# Varying a nanobody against a Vibrio ASCH domain protein

A protein surface that mixes hydrocarbon with charge sets a binder two tasks: covering the nonpolar side chains, and compensating polar groups for the water they lose. This site on an ASCH domain-containing protein from Vibrio is such a surface, with lysines and aliphatic residues sharing a helical stretch beside β-strands. All structures and binding effects described here are computed, and none has been tested experimentally.

Target sequence: MAQFDYKKITKKTKKLIRAAGAQFTVERNGRKRRGYMVMDGVEKGWRDDHLTETETATCICDIEVLQGDVLSFTKLRVEYRVVDSSPEQPNGEPIYWNVSISR

Starting nanobody (VHH): QVQLVESGGGVVQPGRSLRLSCAASGFTSDPVIIGWYRQAPGKQRELVARIIILLGVRNYADSVKGRFTISRDNSKNTMYLQMNSLKPEDTAVYYCAAVEDGEEDLFKQHWGQGTQVTVSS

A model of the two together, with the target as the first chain:
């Protein structure tokens, strides 16, 4: 009788990401979408010229974002570029996205 | 009835360490977020550290990154805040907090009574 309810798990996970995360917008193909992202860490570094600081983060996101997307965090007044994005989809339906972002 | 009981606060000199403990009981289901908040005199309560359990994520306030570590024991009945390299600015009442998943789109937040941490020379 008991079975995995991936719809319930997905709803709970997205509810948590939205409650705990930072809101951002992304625009692709003329369509603007709103999402939420929980950052798991921010690492600072330098570009090869040693004059430009970089900032990278590993994140969990409630909507699909793609490599190259620019995420605008209005309340934080910052933008990040998506470096990598992969879905967590144990039964073929994405629950959330694991995302690397940089600026 | 959910109860969160903090311990481990006290008075210490700058540069020293303290470890806060929070004993939890009375939950009907495992909490979805656990964490520590603090409130200094005349200031608003602020998040210090949390574990978002379902996501496996730990977050820290910028002011404590690299110095404070949140953890939870294997029994899931106790969480800790390890506070290293303490500064006078860390002086506050520290509160243990936990969030249960509620009905529909609601969450239930629970608070401990608080434990005083004072960092002074």
């Amino acid at each position: 009788m008991a079975q995995f309810d991936y719809k319930k798990i997905t709803k709970k996970t997205k509810k948590l990401i939205r409650a705990a995360g930072a809101q951002f917008t992304v625009e692709r193909n003329g369509r603007k979408r709103r999402g939420y992202m929980v950052m798991d860490g921010v690492e600072k570094g330098w570009r090869d010229d040693h004059l430009t600081e970089t900032e990278t983060a590993t994140c969990i996101c409630d909507i699909e974002v793609l490599q190259g997307d620019v995420l605008s965090f209005t309340k934080l007044r910052v933008e990040y570029r998506v470096v990598d994005s992969s879905p967590e989809q144990p039964n073929g339906e994405p629950i959330y996205w694991n995302v690397s972002i940089s600026r | 009835q959910v109860q969160l009981v903090e311990s481990g606060g006290g008075v210490v000199q700058p540069g020293r360490s303290l470890r806060l403990s929070c004993a939890a009981s009375g939950f009907t289901s495992d909490p979805v977020i656990i964490g520590w908040y603090r409130q200094a005199p005349g200031k608003q309560r602020e998040l210090v550290a949390r574990i978002i359990i379902l996501l496996g994520v730990r977050n820290y306030a910028d002011s404590v990154k690299g110095r404070f570590t949140i953890s939870r024991d294997n029994s899931k009945n106790t969480m800790y805040l390890q506070m290293n390299s303490l500064k006078p600015e860390d002086t506050a009442v520290y509160y243990c907090a936990a969030v249960e998943d509620g009905e529909e789109d609601l969450f239930k937040q629970h608070w401990g009574q608080g434990t005083q941490v004072t960092v002074s020379s």

Numbering runs sequentially along each chain rather than following an antibody scheme. Each trial modifies the incumbent, the best design so far, and is compared with it.

## Trial 1: Leu55→Tyr and Asp105→Tyr

With Leu55→Tyr in the binder's CDR2 loop and Asp105→Tyr in CDR3, predicted affinity is much lower. Leu55 rests against target Ile17 and Ile60, while Asp105 only grazes target Lys11 and Lys15. The variant has no reliable modeled placement, so its contacts are unknown and neither tyrosine can be singled out.

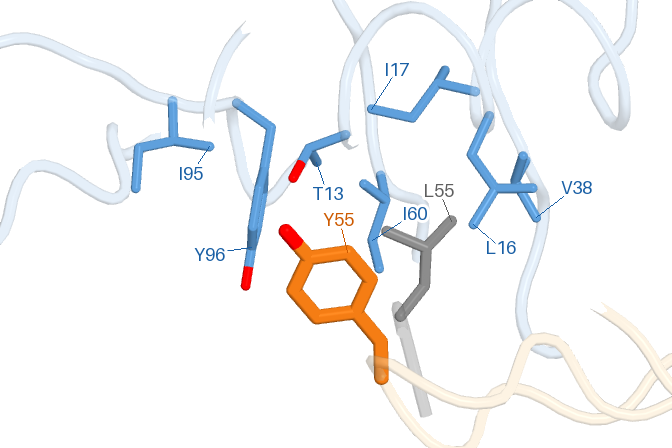
Leu55→Tyr overlaid on the earlier pose near target Ile17 and Ile60, with the old side chain gray, the new one orange and target residues blue. Each close-up shows one of several predicted models, with close polar atoms joined by dashes; a bond that most other predictions lack is treated as absent in the text.

## Trial 2: Arg50→Gly

The CDR2 replacement Arg50→Gly lowers predicted affinity sharply. Arg50 lies against target Ala20 and hydrogen-bonds to its backbone. Glycine has no side chain for either job, which may explain why no convincing complex emerges. The starting design remains the incumbent.

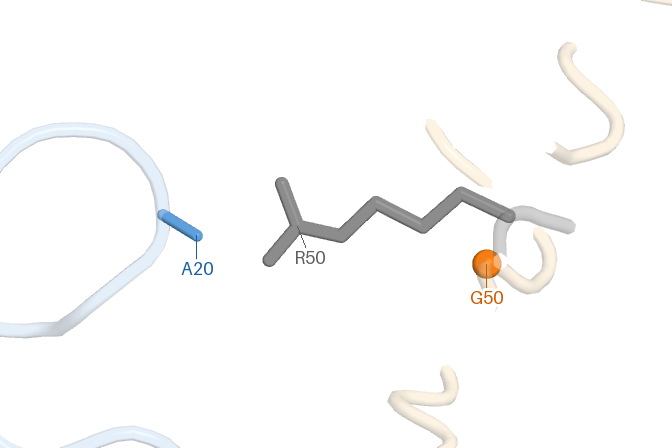
Arg50→Gly beside target Ala20.

## Trial 3: Leu55→Phe

Leu55→Phe gives higher predicted affinity. Phenylalanine keeps leucine's contacts with target Ile17 and Ile60 and also reaches Thr13, Leu16 and Tyr96. Its broad, flat ring appears to fill the space between helix and strands more completely. Elsewhere, binder Ile52 gains contact with target Val38, and binder Asp101 loses its packing against target Lys12. Phe55 is carried forward.

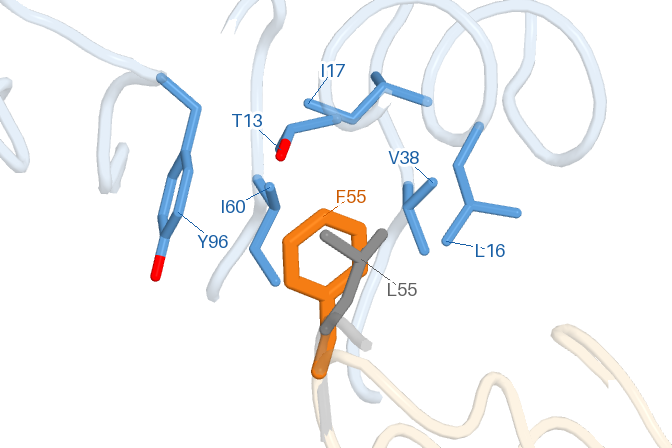
Leu55→Phe among target Thr13, Leu16, Ile17, Ile60 and Tyr96.

## Trial 4: Asn59→Ile

After Asn59→Ile in CDR2, predicted affinity is far lower. Asn59 hydrogen-bonds to the backbone of target Met39, which isoleucine's hydrocarbon side chain cannot do. Losing that bond is a plausible cause, although the variant's position on the target is uncertain.

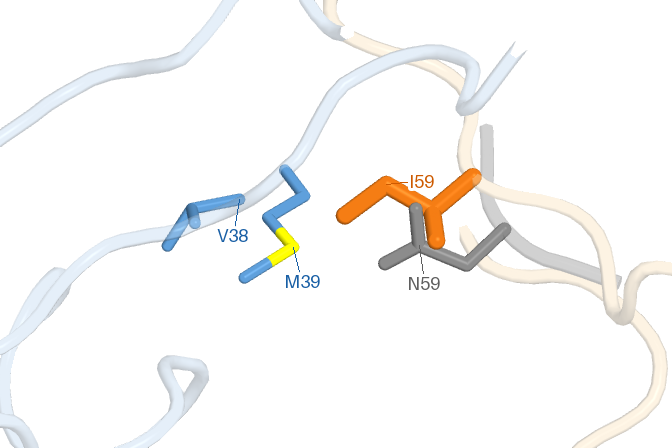
Asn59→Ile next to target Val38 and Met39.

## Trial 5: Arg58→Ala and Asn59→Arg

Pairing Arg58→Ala with Asn59→Arg in CDR2 makes predicted affinity much lower. Arg58 only brushes target Asp40, whereas Asn59 bonds to the target's Met39 backbone. Arginine can donate hydrogen bonds but may be too long for this one. With both positions changed and no dependable pose, that remains an inference.

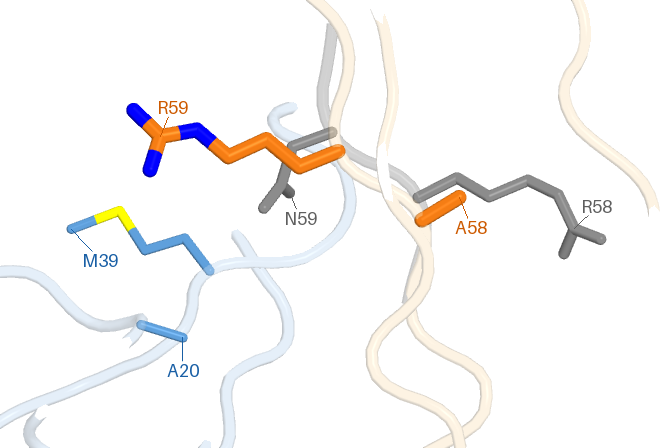
Arg58→Ala and Asn59→Arg with target Ala20 and Met39.

## Trial 6: Phe55→Val

Phe55→Val leaves predicted affinity far lower. The incumbent's ring spans from the target helix to Ile60 and Tyr96 on the strands. Valine is also hydrophobic, but probably too short to bridge that distance, and the variant settles into no clear binding arrangement.

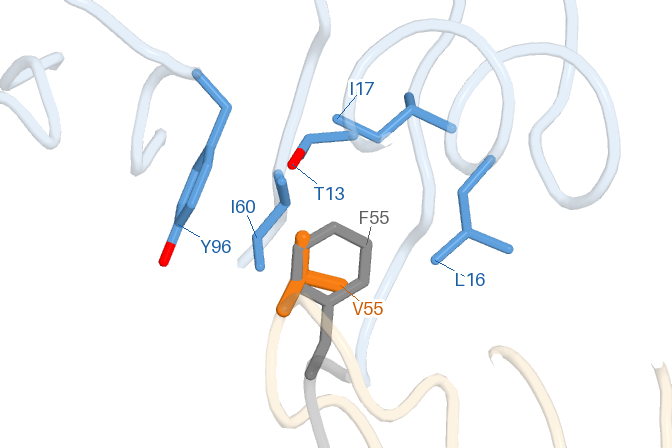
Phe55→Val amid target Thr13, Leu16, Ile17, Ile60 and Tyr96.

## Trial 7: Glu104→Asp and Phe107→Tyr

When CDR3 takes Glu104→Asp and Phe107→Tyr, predicted affinity is higher. Position 104 makes no persistent target contact in either design. Tyr107 preserves the ring's packing against target Lys15, Leu16 and Ala19 and adds a hydrogen bond to the Leu16 backbone. Nearby, a backbone hydrogen bond with target Lys15 passes from binder Leu106 to Asp105.

Tyrosine's hydroxyl is an attractive explanation, but the trial does not isolate it. Both replacements join the incumbent.

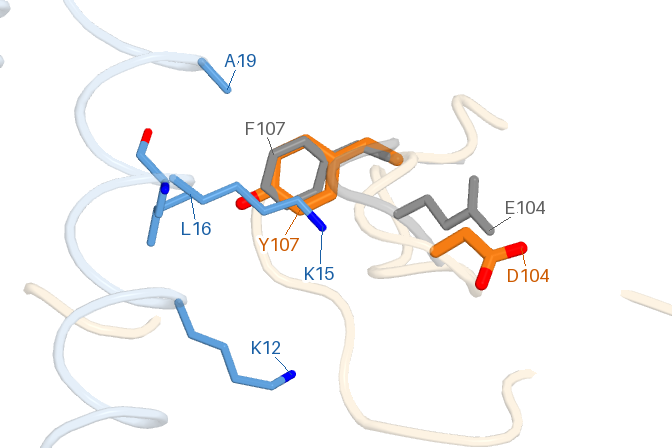
Glu104→Asp and Phe107→Tyr near target Lys12, Lys15, Leu16 and Ala19.

## Trial 8: Val57→Trp and Asp101→Gln

Val57→Trp in CDR2 and Asp101→Gln in CDR3 together bring much lower predicted affinity. Val57 sits against target Asp40, and Asp101 forms salt bridges with target Lys12 and Lys15. Neutral glutamine gives up that charge pairing, and tryptophan may crowd its neighbors. Either could explain why the variant cannot be placed reliably.

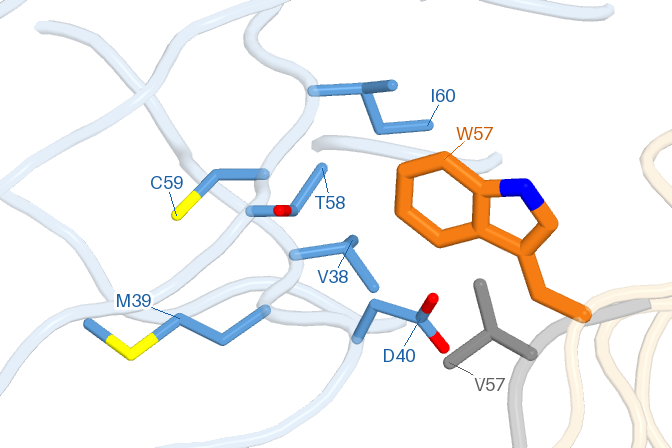
Val57→Trp beside target Val38, Met39, Asp40 and Ile60.

## Trial 9: Phe55→Met and Tyr107→Leu

For Phe55→Met with Tyr107→Leu, predicted affinity is far lower. Both original rings touch target Leu16, and Tyr107 also bonds to its backbone. The replacements remain hydrophobic but offer neither flat faces nor a hydroxyl. A poorer fit is plausible, though the new contacts are unresolved.

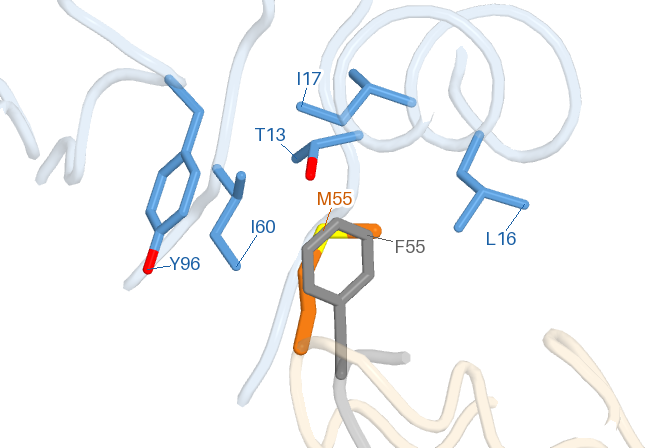
Phe55→Met with target Thr13, Leu16, Ile17, Ile60 and Tyr96.

## Trial 10: Val32→Met and Arg50→Leu

Combining Val32→Met in CDR1 with Arg50→Leu lowers predicted affinity greatly. Val32 contacts target Leu16, where a longer methionine might fit poorly. Leucine's side chain cannot reproduce Arg50's hydrogen bond to target Ala20. No trustworthy pose is available to distinguish these explanations.

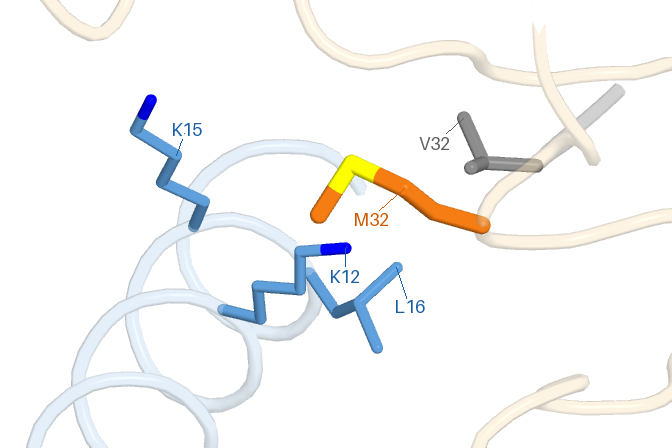
Val32→Met near target Lys12, Lys15 and Leu16.

## Trial 11: Val57→Ile and Asp105→Gly

With Val57→Ile and Asp105→Gly, predicted affinity is higher. The incumbent's Val57 touches target Asp40, and isoleucine, one carbon larger, reaches Val38 as well. Gly105 gives up aspartate's salt bridge with target Lys11 but keeps the backbone hydrogen bond to Lys15. Binder Ile52 also gains contact with target Ala20.

Added packing may outweigh the lost charge pair, or glycine may ease the loop's geometry. Both replacements are carried forward, their separate effects unknown.

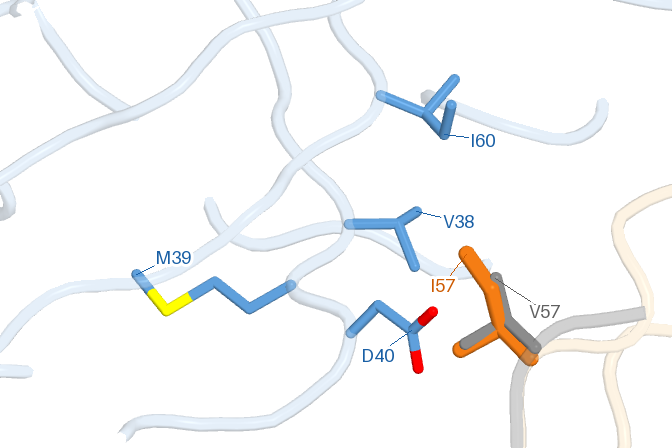
Val57→Ile beside target Val38, Met39, Asp40 and Ile60.

## Trial 12: Ile52→Tyr and Phe55→Trp

The CDR2 pair Ile52→Tyr and Phe55→Trp yields much lower predicted affinity. Ile52 nestles among target Leu16, Ala20 and Val38, and Phe55 also meets Leu16. Enlarging both side chains may overfill this region, although the modeled complex is too uncertain to demonstrate a clash.

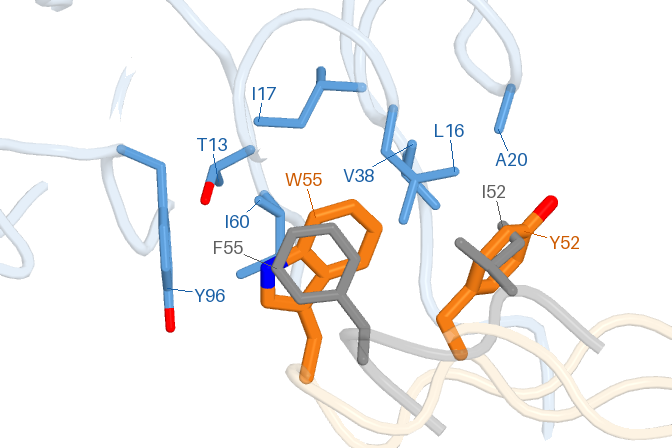
Ile52→Tyr and Phe55→Trp near target Leu16, Ala20, Val38 and Ile60.

## Trial 13: Val32→Glu and Arg50→Ile

Following Val32→Glu and Arg50→Ile, predicted affinity is far lower. Glutamate puts a charge where valine meets nonpolar target Leu16, and isoleucine lacks the group with which arginine can bond to target Ala20. No clear pose results. Either replacement could be costly, and the outcome agrees with the earlier losses of Arg50.

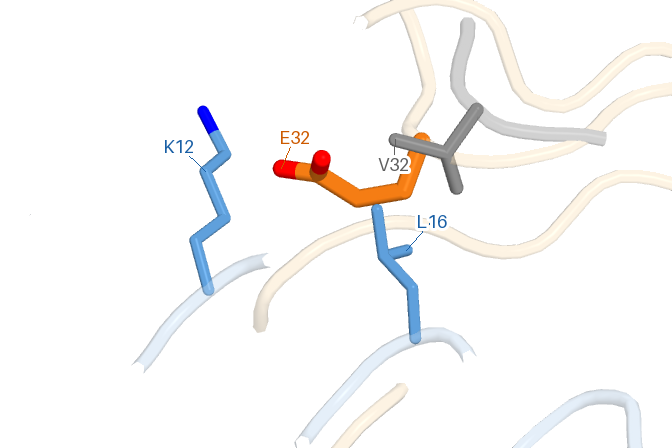
Val32→Glu next to target Lys12 and Leu16.

## Trial 14: Val32→Ile and Phe55→Leu

Val32→Ile plus Phe55→Leu makes predicted affinity much lower. Ile32 only skims target Leu16, which valine packs against. Leu55 retains target Leu16 and Ile60 but loses Thr13, Ile17 and Tyr96. Binder Ile57 picks up target Ile60, while binder Ile52 loses target Ala20 and Val38. Packing seems to loosen even beyond the replaced residues.

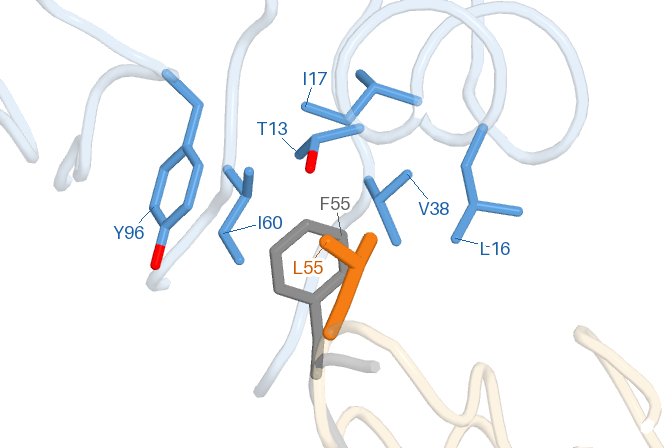
Phe55→Leu among target Thr13, Leu16, Ile17, Val38, Ile60 and Tyr96.

## Trial 15: Phe55→Leu and Tyr107→Phe

Together, Phe55→Leu and Tyr107→Phe lower predicted affinity steeply. Of the ring's partners, Leu55 keeps only target Ile60. Phe107 still lies against target Lys15, Leu16 and Ala19, but without the hydrogen bond. Again binder Ile57 gains target Ile60 as binder Ile52 loses Ala20 and Val38, suggesting that this shift follows Leu55.

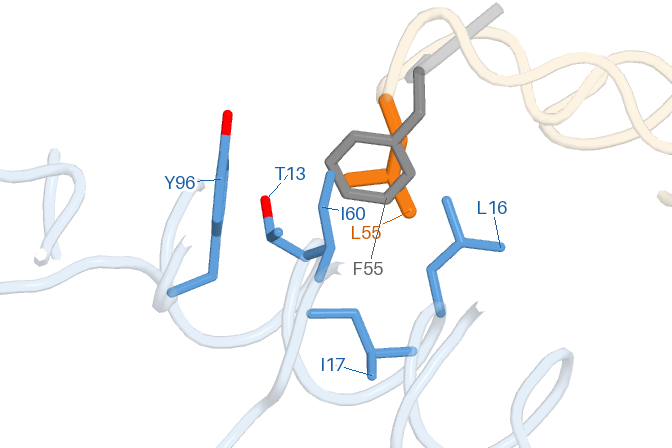
Phe55→Leu with target Thr13, Leu16, Ile17, Ile60 and Tyr96.

## Trial 16: Phe55→Ile and Tyr107→Trp

With Phe55→Ile and Tyr107→Trp, predicted affinity is far lower. Isoleucine probably cannot match phenylalanine's reach between helix and strands. Tryptophan is bulkier than tyrosine and may be unable to repeat its bond to the target's Leu16 backbone. The variant's placement is uncertain, and the two effects cannot be separated.

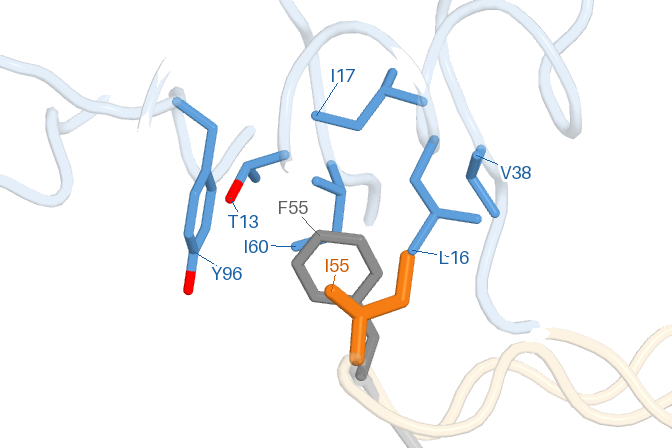
Phe55→Ile overlaid on the earlier pose near target Leu16, Ile17, Ile60 and Tyr96.

## The resulting design

The best design overall comes from trial 11 and carries Leu55→Phe, Val57→Ile, Glu104→Asp, Asp105→Gly and Phe107→Tyr. Its predicted affinity is much higher than that of the start, and its interface is modeled with confidence.

Its sequence: QVQLVESGGGVVQPGRSLRLSCAASGFTSDPVIIGWYRQAPGKQRELVARIIILFGIRNYADSVKGRFTISRDNSKNTMYLQMNSLKPEDTAVYYCAAVEDGEDGLYKQHWGQGTQVTVSS

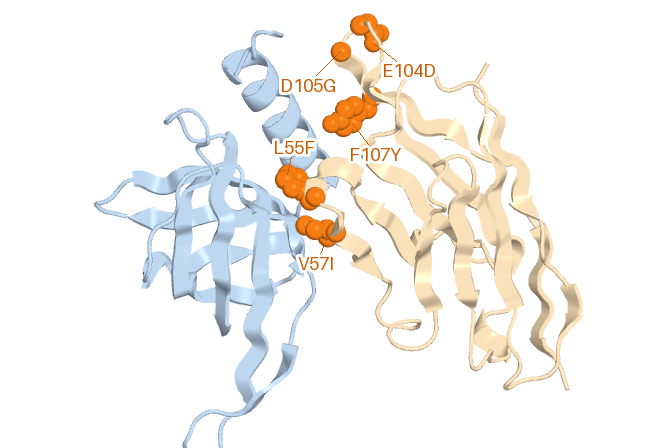
The whole final complex, with the target pale blue, the binder pale orange and side chains that differ from the start as orange spheres.

## What this target wants from a binder

The predictions favor a fitted hydrophobic cover over target Leu16, supplied by binder Val32, Ile33, Ile52, Leu54, Phe55 and Tyr107, with Ile57 reaching target Val38 and Asp40. Position 55 shows the clearest preference: phenylalanine links helix to strands and outperforms leucine and valine in direct comparisons.

Around that cover, they favor polar side chains that meet the target's backbone: Arg50 for Ala20, Asn59 for Met39 and Tyr107 for Leu16. Binder Asp101 supplies a negative charge for target Lys12 and Lys15, while position 105 can make its hydrogen bond with no side chain. Support for Ile57, Asp101, Gly105 and Tyr107 comes only from paired replacements.

The predictions argue against removing the hydrogen-bonding side chains at binder positions 50 and 59 or shrinking Phe55. More tentatively, they disfavor larger aromatic residues at 52, 55, 57 and 107, where shape seems to matter more than bulk.